A leucine flanked by tyrosines and cysteines sat in the middle of the binding site on FPV223, a putative ankyrin repeat protein from Fowlpox virus. The starting design, a helical minibinder of 91 residues, laid its first two helices across this patch. Every structure described here was predicted, and every change in binding was calculated from those structures, not measured.

Target sequence: MNVLKLLCKYHVDINISSHSSGRTSLHYAVLFNHKRALSFLLARGADVFKKDACMCTPLYYAMLSDQRDMVTMLLHSKKYIVKFRNKLDLHNAIETGNIKVIKTLLDNGVNENSVDKDGLTPLHYAVKYGNISIVKMFVIR

Starting binder: SEEEKLEKEQSKLGKRALKAMRRAVKVIKKSPPGSPLDKEFARLFLKVKQAQDKVIAASLSGDKKALKEALKELSEALDEFDRADAAARAN

In silico complex, binder last:
């Protein structure tokens, strides 16, 4: 499905969400795994930080669905790199348990020592969930 | 021990929550944007995600009372999700 068909089919604007779902074109590009649509929207400055009605960014959906290419594309967007890094991205990725996504985040320079509201790092999350493979990723580096 | 029971329950419900959230995305993808199914499963997704976030926060803080309450909330959200998913599959 090309970018124009996707935009027309779902009646979405680049930066305008649907009223009830709160999803933007960027959310839908990720949900349907449409890399060309994602690339087009990112090139035109789509807002990578917009949360939908589920309080989820496009990046969260990419992590939830193990879409590493989408994760990489979103993390390399100028708006994400220059304007804002979600300090809880690693905490969220560890919550999903996806080792490949966690590695992708680390390789793309997210702050591995960020803290949540209680001062807990991603390593604290990894230890609490008892996932030795994830713990090794933080210790060996 | 009580701590071991809580950890086992947390692990079980955490796996169930991840599965439910992934299932909700599949239902949403099959539904027209803004449709009743889209709205219902977006609401259920958020409820499960918020309850899971509370479980994680309580677990990491060591507050056993908050953890028990959060696990109950998560279990109830997942039961509601399962009922809605069963109804959606029947149609």
């Amino acid at each position: 499905m090309n970018v124009l068909k996707l935009l027309c089919k779902y009646h979405v604007d680049i930066n305008i969400s649907s009223h009830s779902s709160g999803r933007t074109s960027l959310h839908y590009a990720v949900l349907f795994n449409h890399k060309r649509a994602l690339s087009f929207l990112l090139a035109r400055g789509a807002d990578v930080f917009k949360k939908d009605a589920c309080m989820c960014t496009p990046l969260y959906y990419a992590m939830l669905s193990d879409q590493r290419d989408m994760v990489t594309m979103l993390l390399h967007s100028k708006k994400y790199i220059v304007k804002f890094r979600n300090k809880l991205d690693l905490h969220n990725a560890i919550e999903t348990g996806n080792i490949k996504v966690i590695k992708t985040l680390l390789d793309n320079g997210v702050n591995e020592n960020s803290v949540d509201k209680d001062g807990l790092t991603p390593l604290h999350y990894a230890v609490k969930y008892g996932n030795i493979s994830i713990v090794k990723m933080f210790v060996i580096r | 021990s009580e701590e071991e029971k809580l950890e086992k329950e947390q692990s079980k419900l955490g796996k169930r929550a991840l599965k439910a959230m992934r299932r909700a995305v599949k239902v949403i993808k099959k539904s027209p944007p803004g449709s009743p199914l889209d709205k219902e499963f977006a609401r259920l997704f958020l409820k499960v995600k918020q309850a899971q976030d509370k479980v994680i926060a309580a677990s990491l803080s060591g507050d056993k009372k908050a953890l028990k309450e959060a696990l109950k909330e998560l279990s109830e959200a997942l039961d509601e999700f399962d009922r809605a998913d069963a109804a959606a599959r029947a149609n």

That leucine, Leu64 of the target, met the binder's Arg22 and Phe45. On one side, binder Asp38 formed a salt bridge with target Arg23. On the other, binder Ile56 and Leu60 lay against a surface made of the target's Leu120, Tyr125, Lys128 and Tyr129. Each step made replacements in the best design so far, the incumbent, and was compared with it.

## Step 1: Positions 22 and 53

With p.Arg22Trp in helix 1 and p.Asp53Arg in helix 2, the design scored far below the incumbent and was dropped. Binder Arg22 had rested on target Leu64 and hydrogen-bonded to its backbone, while binder Asp53 had sat near a like charge, target Glu95. The variant could not be placed reliably, so its contacts were unknown. A rigid tryptophan may have been a poor substitute for arginine's flexible reach, but the charge reversal could also have contributed.

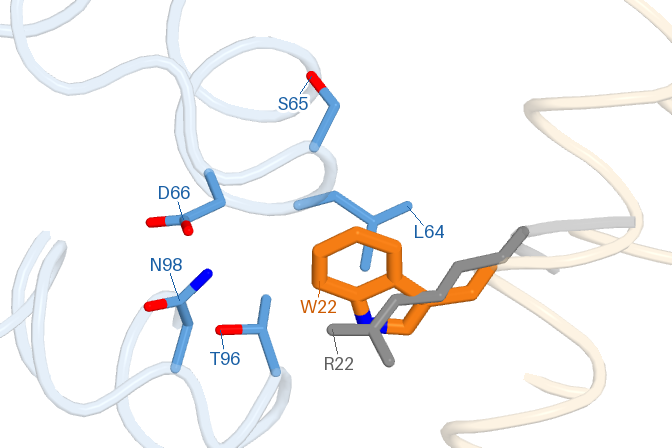
The p.Arg22Trp replacement, with the old side chain in gray, the new one in orange, and target residues including Leu64, Ser65 and Thr96 in blue. Here and below, any dashes link polar atoms that lie close in one sampled model; the text goes by what most predictions agree on, which may be fewer bonds.

## Step 2: Positions 14, 34, 48 and 56

The combination of p.Gly14Ile, p.Gly34Asn, p.Val48Ile and p.Ile56Val left computed binding about level, and the incumbent stayed. In helix 1, Ile14 reached target Tyr129. In the binder's loop, Asn34 hydrogen-bonded to target Asp13, Ser20 and Ser21, where glycine had only grazed Ser20. In helix 2, position 48 remained without a steady partner and Val56 kept the same tyrosine neighbors. Binder Ser59 gained a hydrogen bond to target Lys128, while binder Lys29 lost target Leu31. The added hydrogen bonds brought no net benefit, perhaps because exposed polar groups are already well served by water.

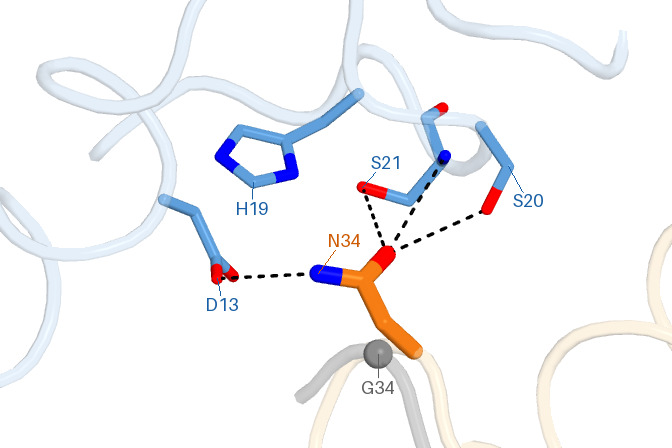
The p.Gly34Asn replacement beside target Asp13, His19, Ser20 and Ser21.

## Step 3: Positions 10 and 46

The pair p.Gln10Trp and p.Leu46Tyr was strongly disfavored by the calculation and set aside. Gln10 in helix 1 had made no steady contact, and Leu46 in helix 2 had leaned on target Cys54. Both replacements added aromatic bulk, but without a dependable model of the complex, neither could be singled out.

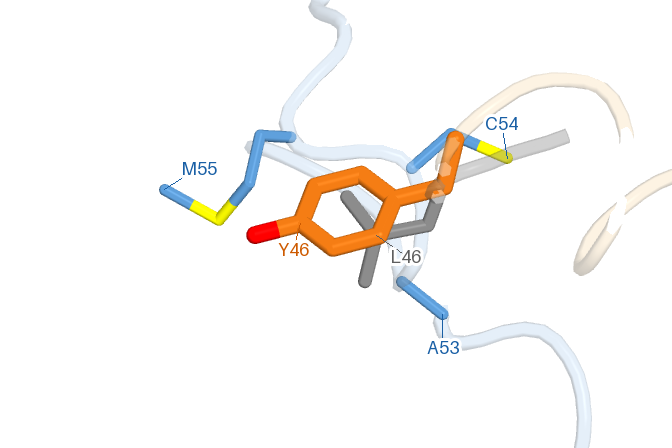
The p.Leu46Tyr replacement with target Ala53, Cys54 and Met55.

## Step 4: Positions 18 and 34

After p.Leu18Lys and p.Gly34Ser, computed binding went down, and neither was kept. Leu18 in helix 1 had packed against target Thr96, whereas the binder's Gly34 had hardly engaged the target. The new arrangement was uncertain. One plausible cost was putting a charge where a nonpolar side chain had been, since lysine gives up its surrounding water reluctantly.

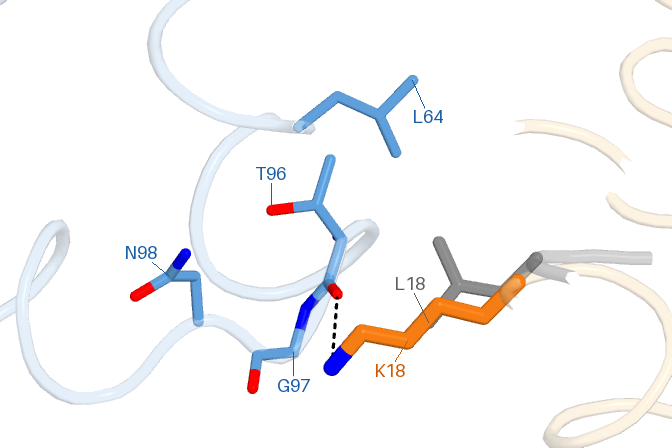
The p.Leu18Lys replacement near target Leu64, Thr96 and Asn98.

## Step 5: Positions 52 and 60

A design carrying p.Gln52Asn and p.Leu60Met, both in helix 2, was expected to be a weaker binder, though with some doubt, and was not adopted. Position 52 remained at the fringe of the interface. Binder Met60 kept target Leu120 and Lys128 but traded Tyr125 for His124. Elsewhere, binder Ile56 picked up target Lys128, and binder Phe45 lost target Tyr60. These mixed changes offered no clear explanation.

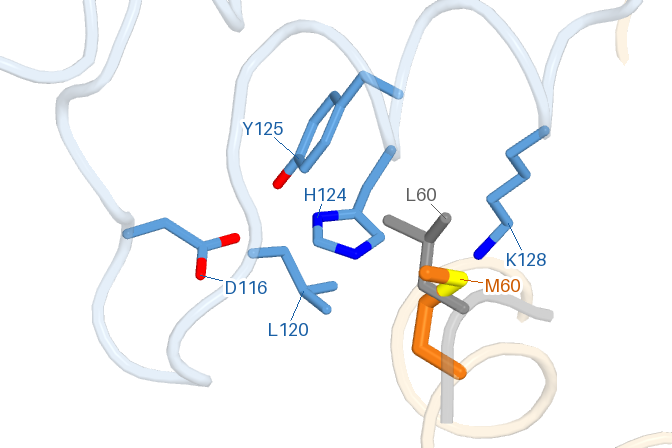
The p.Leu60Met replacement among target Leu120, His124, Tyr125 and Lys128.

## Step 6: Positions 14, 25 and 56

Together, p.Gly14Tyr, p.Val25Leu and p.Ile56Leu scored above the starting design and gave a new incumbent. Where glycine had no steady partner, binder Tyr14 lay against target Glu95 and Tyr129 and hydrogen-bonded to the backbone of Ile94 and Glu95. Further along helix 1, Leu25 kept valine's contact with target Tyr61 and extended to Leu64. Binder Leu56 met the same tyrosines as before. The longer side chains on helix 1 probably filled unused space, outweighing lost contacts with target Leu31 and Tyr60, although the gain belonged to the whole set.

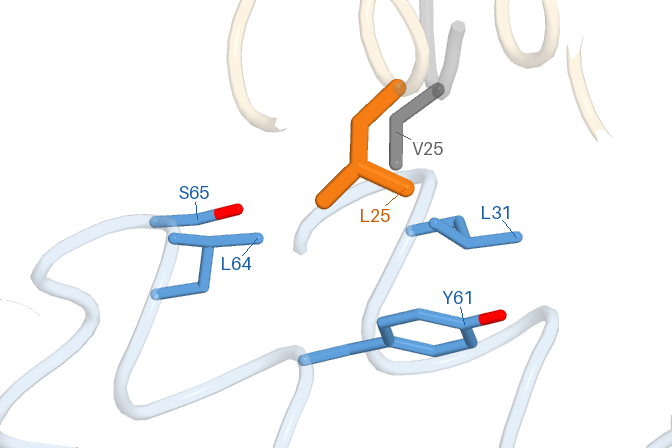
The p.Val25Leu replacement with target Leu31, Tyr61, Leu64 and Ser65.

## Step 7: Positions 14, 25 and 60

Next came p.Tyr14Ile, p.Leu25Val and p.Leu60Ala, which scored below the incumbent and were discarded. Binder Ile14 held none of the tyrosine's contacts, Val25 no longer reached target Leu64, and Ala60 touched target Lys128 but not Leu120. Binder Arg22 also lost a hydrogen bond to the backbone of target Thr96. Each replacement shrank a side chain, so looser packing was a likely cause, despite some new contacts around the binder's loop.

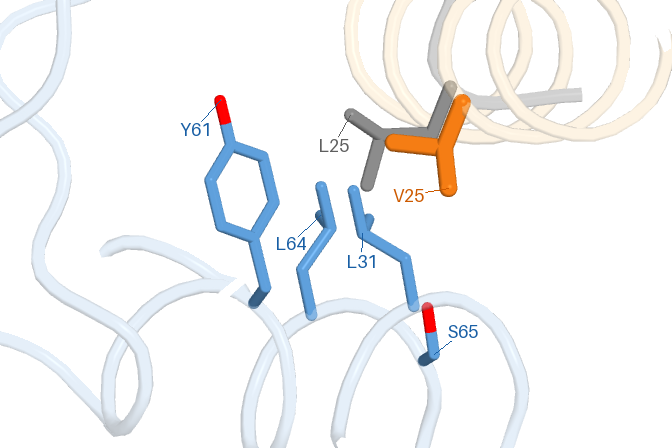
The p.Leu25Val replacement facing target Tyr61 and Leu64.

## Step 8: Positions 52, 53, 60 and 87

The set p.Gln52Asn, p.Asp53Gly, p.Leu60Phe and p.Ala87Glu was slightly favored by the calculation and carried forward. Binder Gly53 removed the negative charge near target Glu95, and Phe60 added target His124 while keeping Leu120 and Lys128. Binder Asn52 remained peripheral, and Glu87 in helix 3 had no steady contact. Binder Met21 also settled against target Leu64. Less repulsion and a broader packing surface may both have helped, perhaps offset by glycine's tendency to destabilize helices.

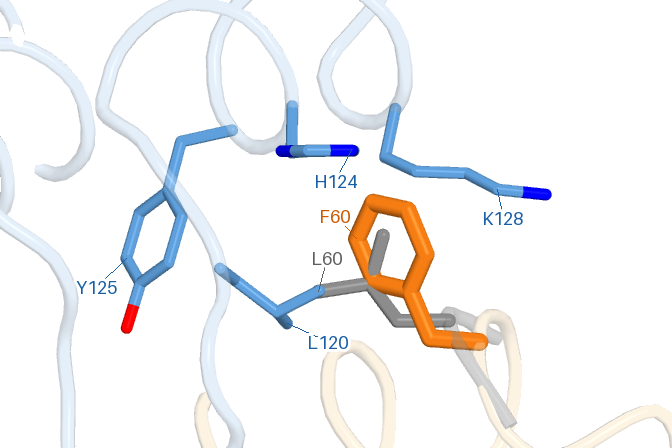
The p.Leu60Phe replacement beside target Leu120, His124 and Lys128.

## Step 9: Positions 18, 29, 46 and 60

With p.Leu18Asp, p.Lys29Val, p.Leu46Phe and p.Phe60Gln, computed binding went down sharply, so the incumbent stood. The old side chains had packed against target Thr96, Phe32, Cys54 and the patch around Leu120, respectively. No trustworthy placement emerged for the variant. Making nonpolar contacts charged or polar at binder positions 18 and 60 was a reasonable suspect, especially as position 18 had now carried either charge in a disfavored design.

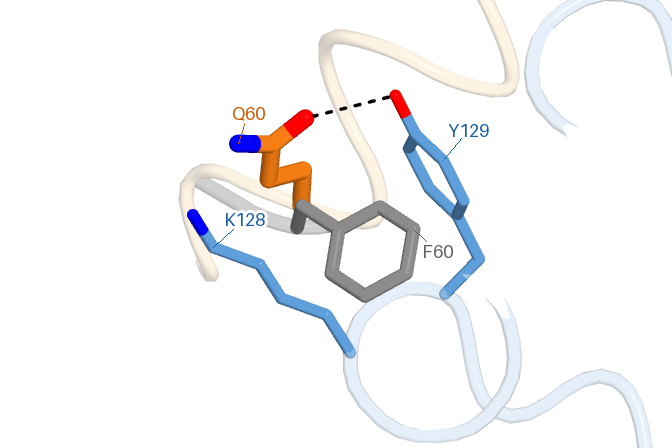
The p.Phe60Gln replacement near target Lys128 and Tyr129, with the old binder laid onto the new pose.

## Step 10: Positions 14, 21 and 60

The variant with p.Tyr14Leu, p.Met21Ile and p.Phe60Ile was expected to be a much weaker binder and went no further. Binder Tyr14 had hydrogen-bonded to the target backbone, Met21 had touched target Leu64, and Phe60 had covered target Leu120, His124 and Lys128. The new complex was too uncertain to read. Still, leucine's side chain cannot form hydrogen bonds, and isoleucine is shorter than methionine or phenylalanine, so several contacts may have suffered at once.

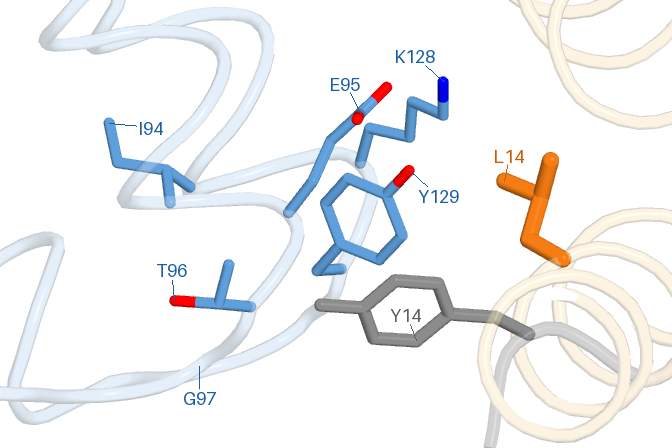
The p.Tyr14Leu replacement with target Ile94, Glu95 and Tyr129.

## Step 11: Positions 39 and 57

Two replacements in helix 2, p.Lys39Glu and p.Ala57Lys, scored about even with the incumbent and were not retained. Binder position 39 only brushed target Ser20 with either charge. Binder Lys57 formed a salt bridge with target Asp118, where alanine had made no steady contact, but also approached target Lys117. Attraction and repulsion may have roughly canceled.

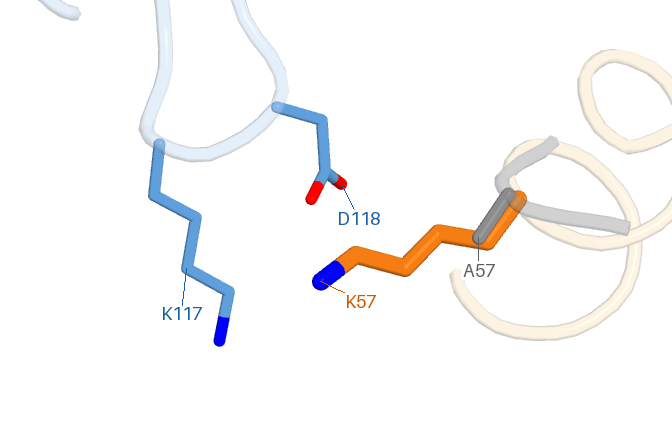
The p.Ala57Lys replacement next to target Lys117 and Asp118.

## Step 12: Positions 46 and 59

When p.Leu46Phe and p.Ser59Trp were made in helix 2, computed binding went up, and this design became the incumbent. The partners were unchanged, target Cys54 for position 46 and target Lys128 for position 59, but rings offer a broader face to a sulfur atom or to lysine's carbon chain. Binder Gln10 also reached target Lys128, and binder Asn52 hydrogen-bonded to target Tyr129, while binder Tyr14 lost its bond to target Ile94. Either ring could have driven the gain. Phe46 was evidently acceptable here, which pointed toward its companions as the trouble in step 9.

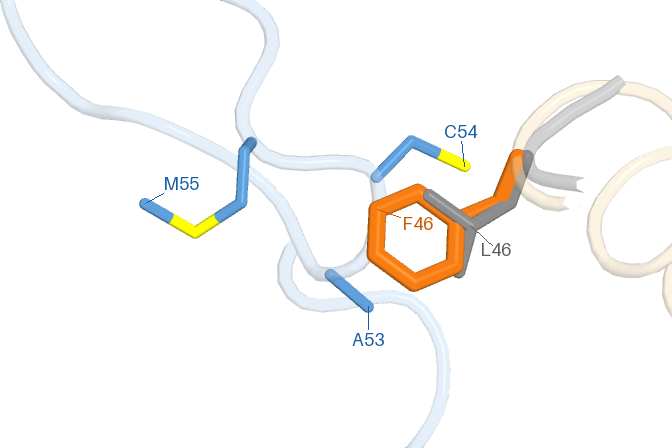
The p.Leu46Phe replacement alongside target Ala53, Cys54 and Met55.

## Step 13: Positions 11 and 57

Pairing p.Ser11Gln with p.Ala57Lys gave a design that scored slightly above the incumbent and replaced it. In helix 1, Gln11 hydrogen-bonded to the backbone of target Lys128, where the shorter serine had found no steady partner. Binder Ala57 had by now come to touch target Asp118, and lysine added a salt bridge, this time without a close approach to target Lys117. The difference from step 11 could have reflected that geometry, the glutamine, or both.

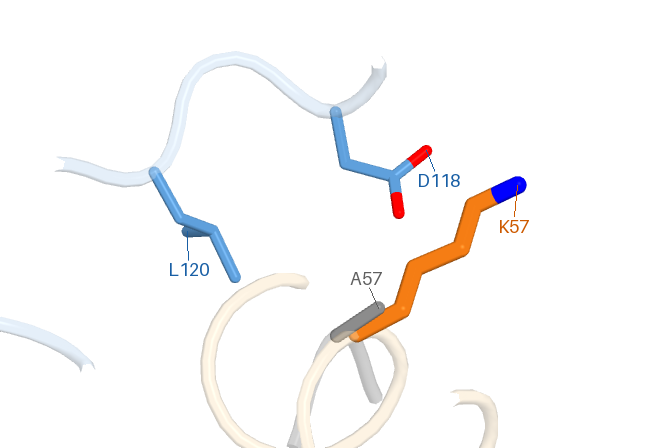
The p.Ala57Lys replacement with target Asp118 and Leu120.

## Step 14: Positions 7 and 14

The helix 1 replacements p.Glu7Gln and p.Tyr14Phe were heavily disfavored by the calculation and rejected. Binder Gln7 lost glutamate's salt bridge with target Lys128. Binder Phe14 packed against target Lys128 and Tyr129 but lacked tyrosine's hydrogen bonds, which by then went to the backbone of target Glu95 and Tyr129. The binder's Gln11 and Asn52 also gave up hydrogen bonds, though contacts appeared elsewhere. Since both side chains kept nearly the same shape, the charge, the hydroxyl or both seemed to support a wider polar network.

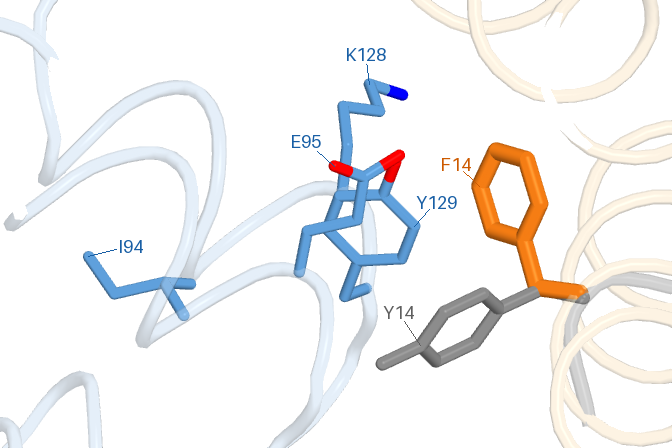
The p.Tyr14Phe replacement among target Ile94, Glu95, Lys128 and Tyr129.

## Step 15: Positions 10, 49, 59 and 60

Combining p.Gln10Leu, p.Lys49Gln, p.Trp59Ala and p.Phe60Ile sent computed binding far down, leaving the incumbent in place. Binder Gln10, Trp59 and Phe60 had all pressed against target Lys128, and binder Lys49 had lain along target Cys56 and Tyr60. The prediction settled on no reliable arrangement. Removing both aromatic rings around target Lys128 was a plausible cause, though the other replacements could not be cleared.

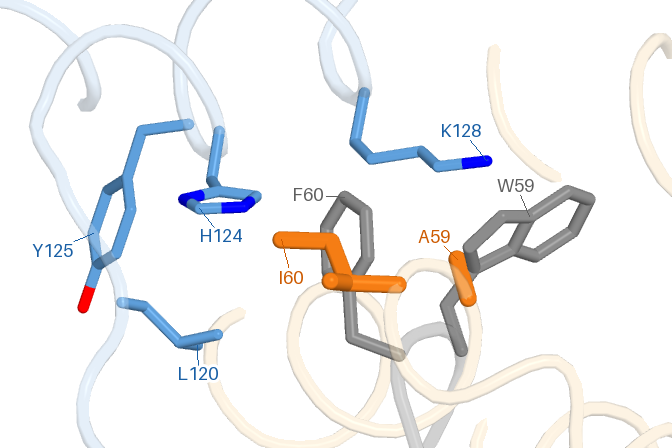
The p.Phe60Ile and p.Trp59Ala replacements near target Leu120, His124, Tyr125 and Lys128.

## The resulting design

The best design came from step 13 and scored far above the start. It carried p.Gly14Tyr, p.Val25Leu and p.Ile56Leu from step 6; p.Gln52Asn, p.Asp53Gly, p.Leu60Phe and p.Ala87Glu from step 8; p.Leu46Phe and p.Ser59Trp from step 12; and p.Ser11Gln and p.Ala57Lys from step 13.

Final binder: SEEEKLEKEQQKLYKRALKAMRRALKVIKKSPPGSPLDKEFARLFFKVKQANGKVLKAWFSGDKKALKEALKELSEALDEFDRADAEARAN

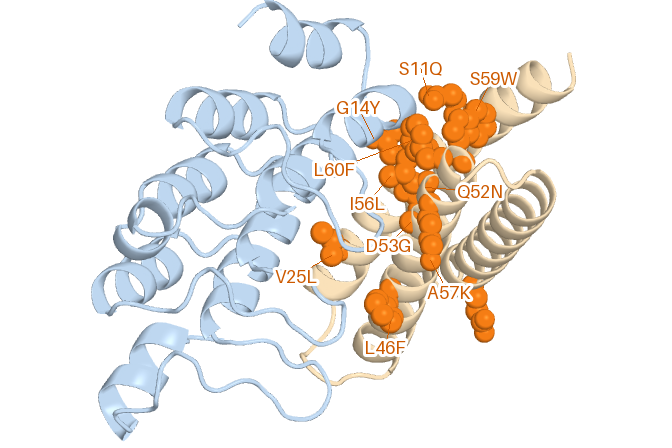
The whole final complex, with the target in pale blue, the binder in pale orange, and side chains that differ from the start as orange spheres.

## What this target wanted

The predictions favored a binder that covered two patches. Around target Leu64, Tyr61 and Cys54, that meant sizable nonpolar side chains: the binder's Leu18, Met21, Leu25, Phe45 and Phe46. Binder Arg22 bonded to the neighboring backbone and Lys49 added packing, while further out Asp38 paired with target Arg23.

Around target Lys128 and Tyr129, the favored design combined packing from binder Leu56, Trp59 and Phe60 with hydrogen bonds from Tyr14, Gln11 and Asn52. Its charges complemented the target's, with binder Glu7 facing target Lys128, binder Lys57 facing target Asp118, and no acid at binder position 53 beside target Glu95.

The calculation disfavored designs that put a charge at binder position 18, gave up Tyr14 or Arg22, neutralized Glu7, or placed alanine, isoleucine or glutamine at position 60. Because replacements always came in groups, these preferences remained inferences about which side chains mattered most to predicted binding.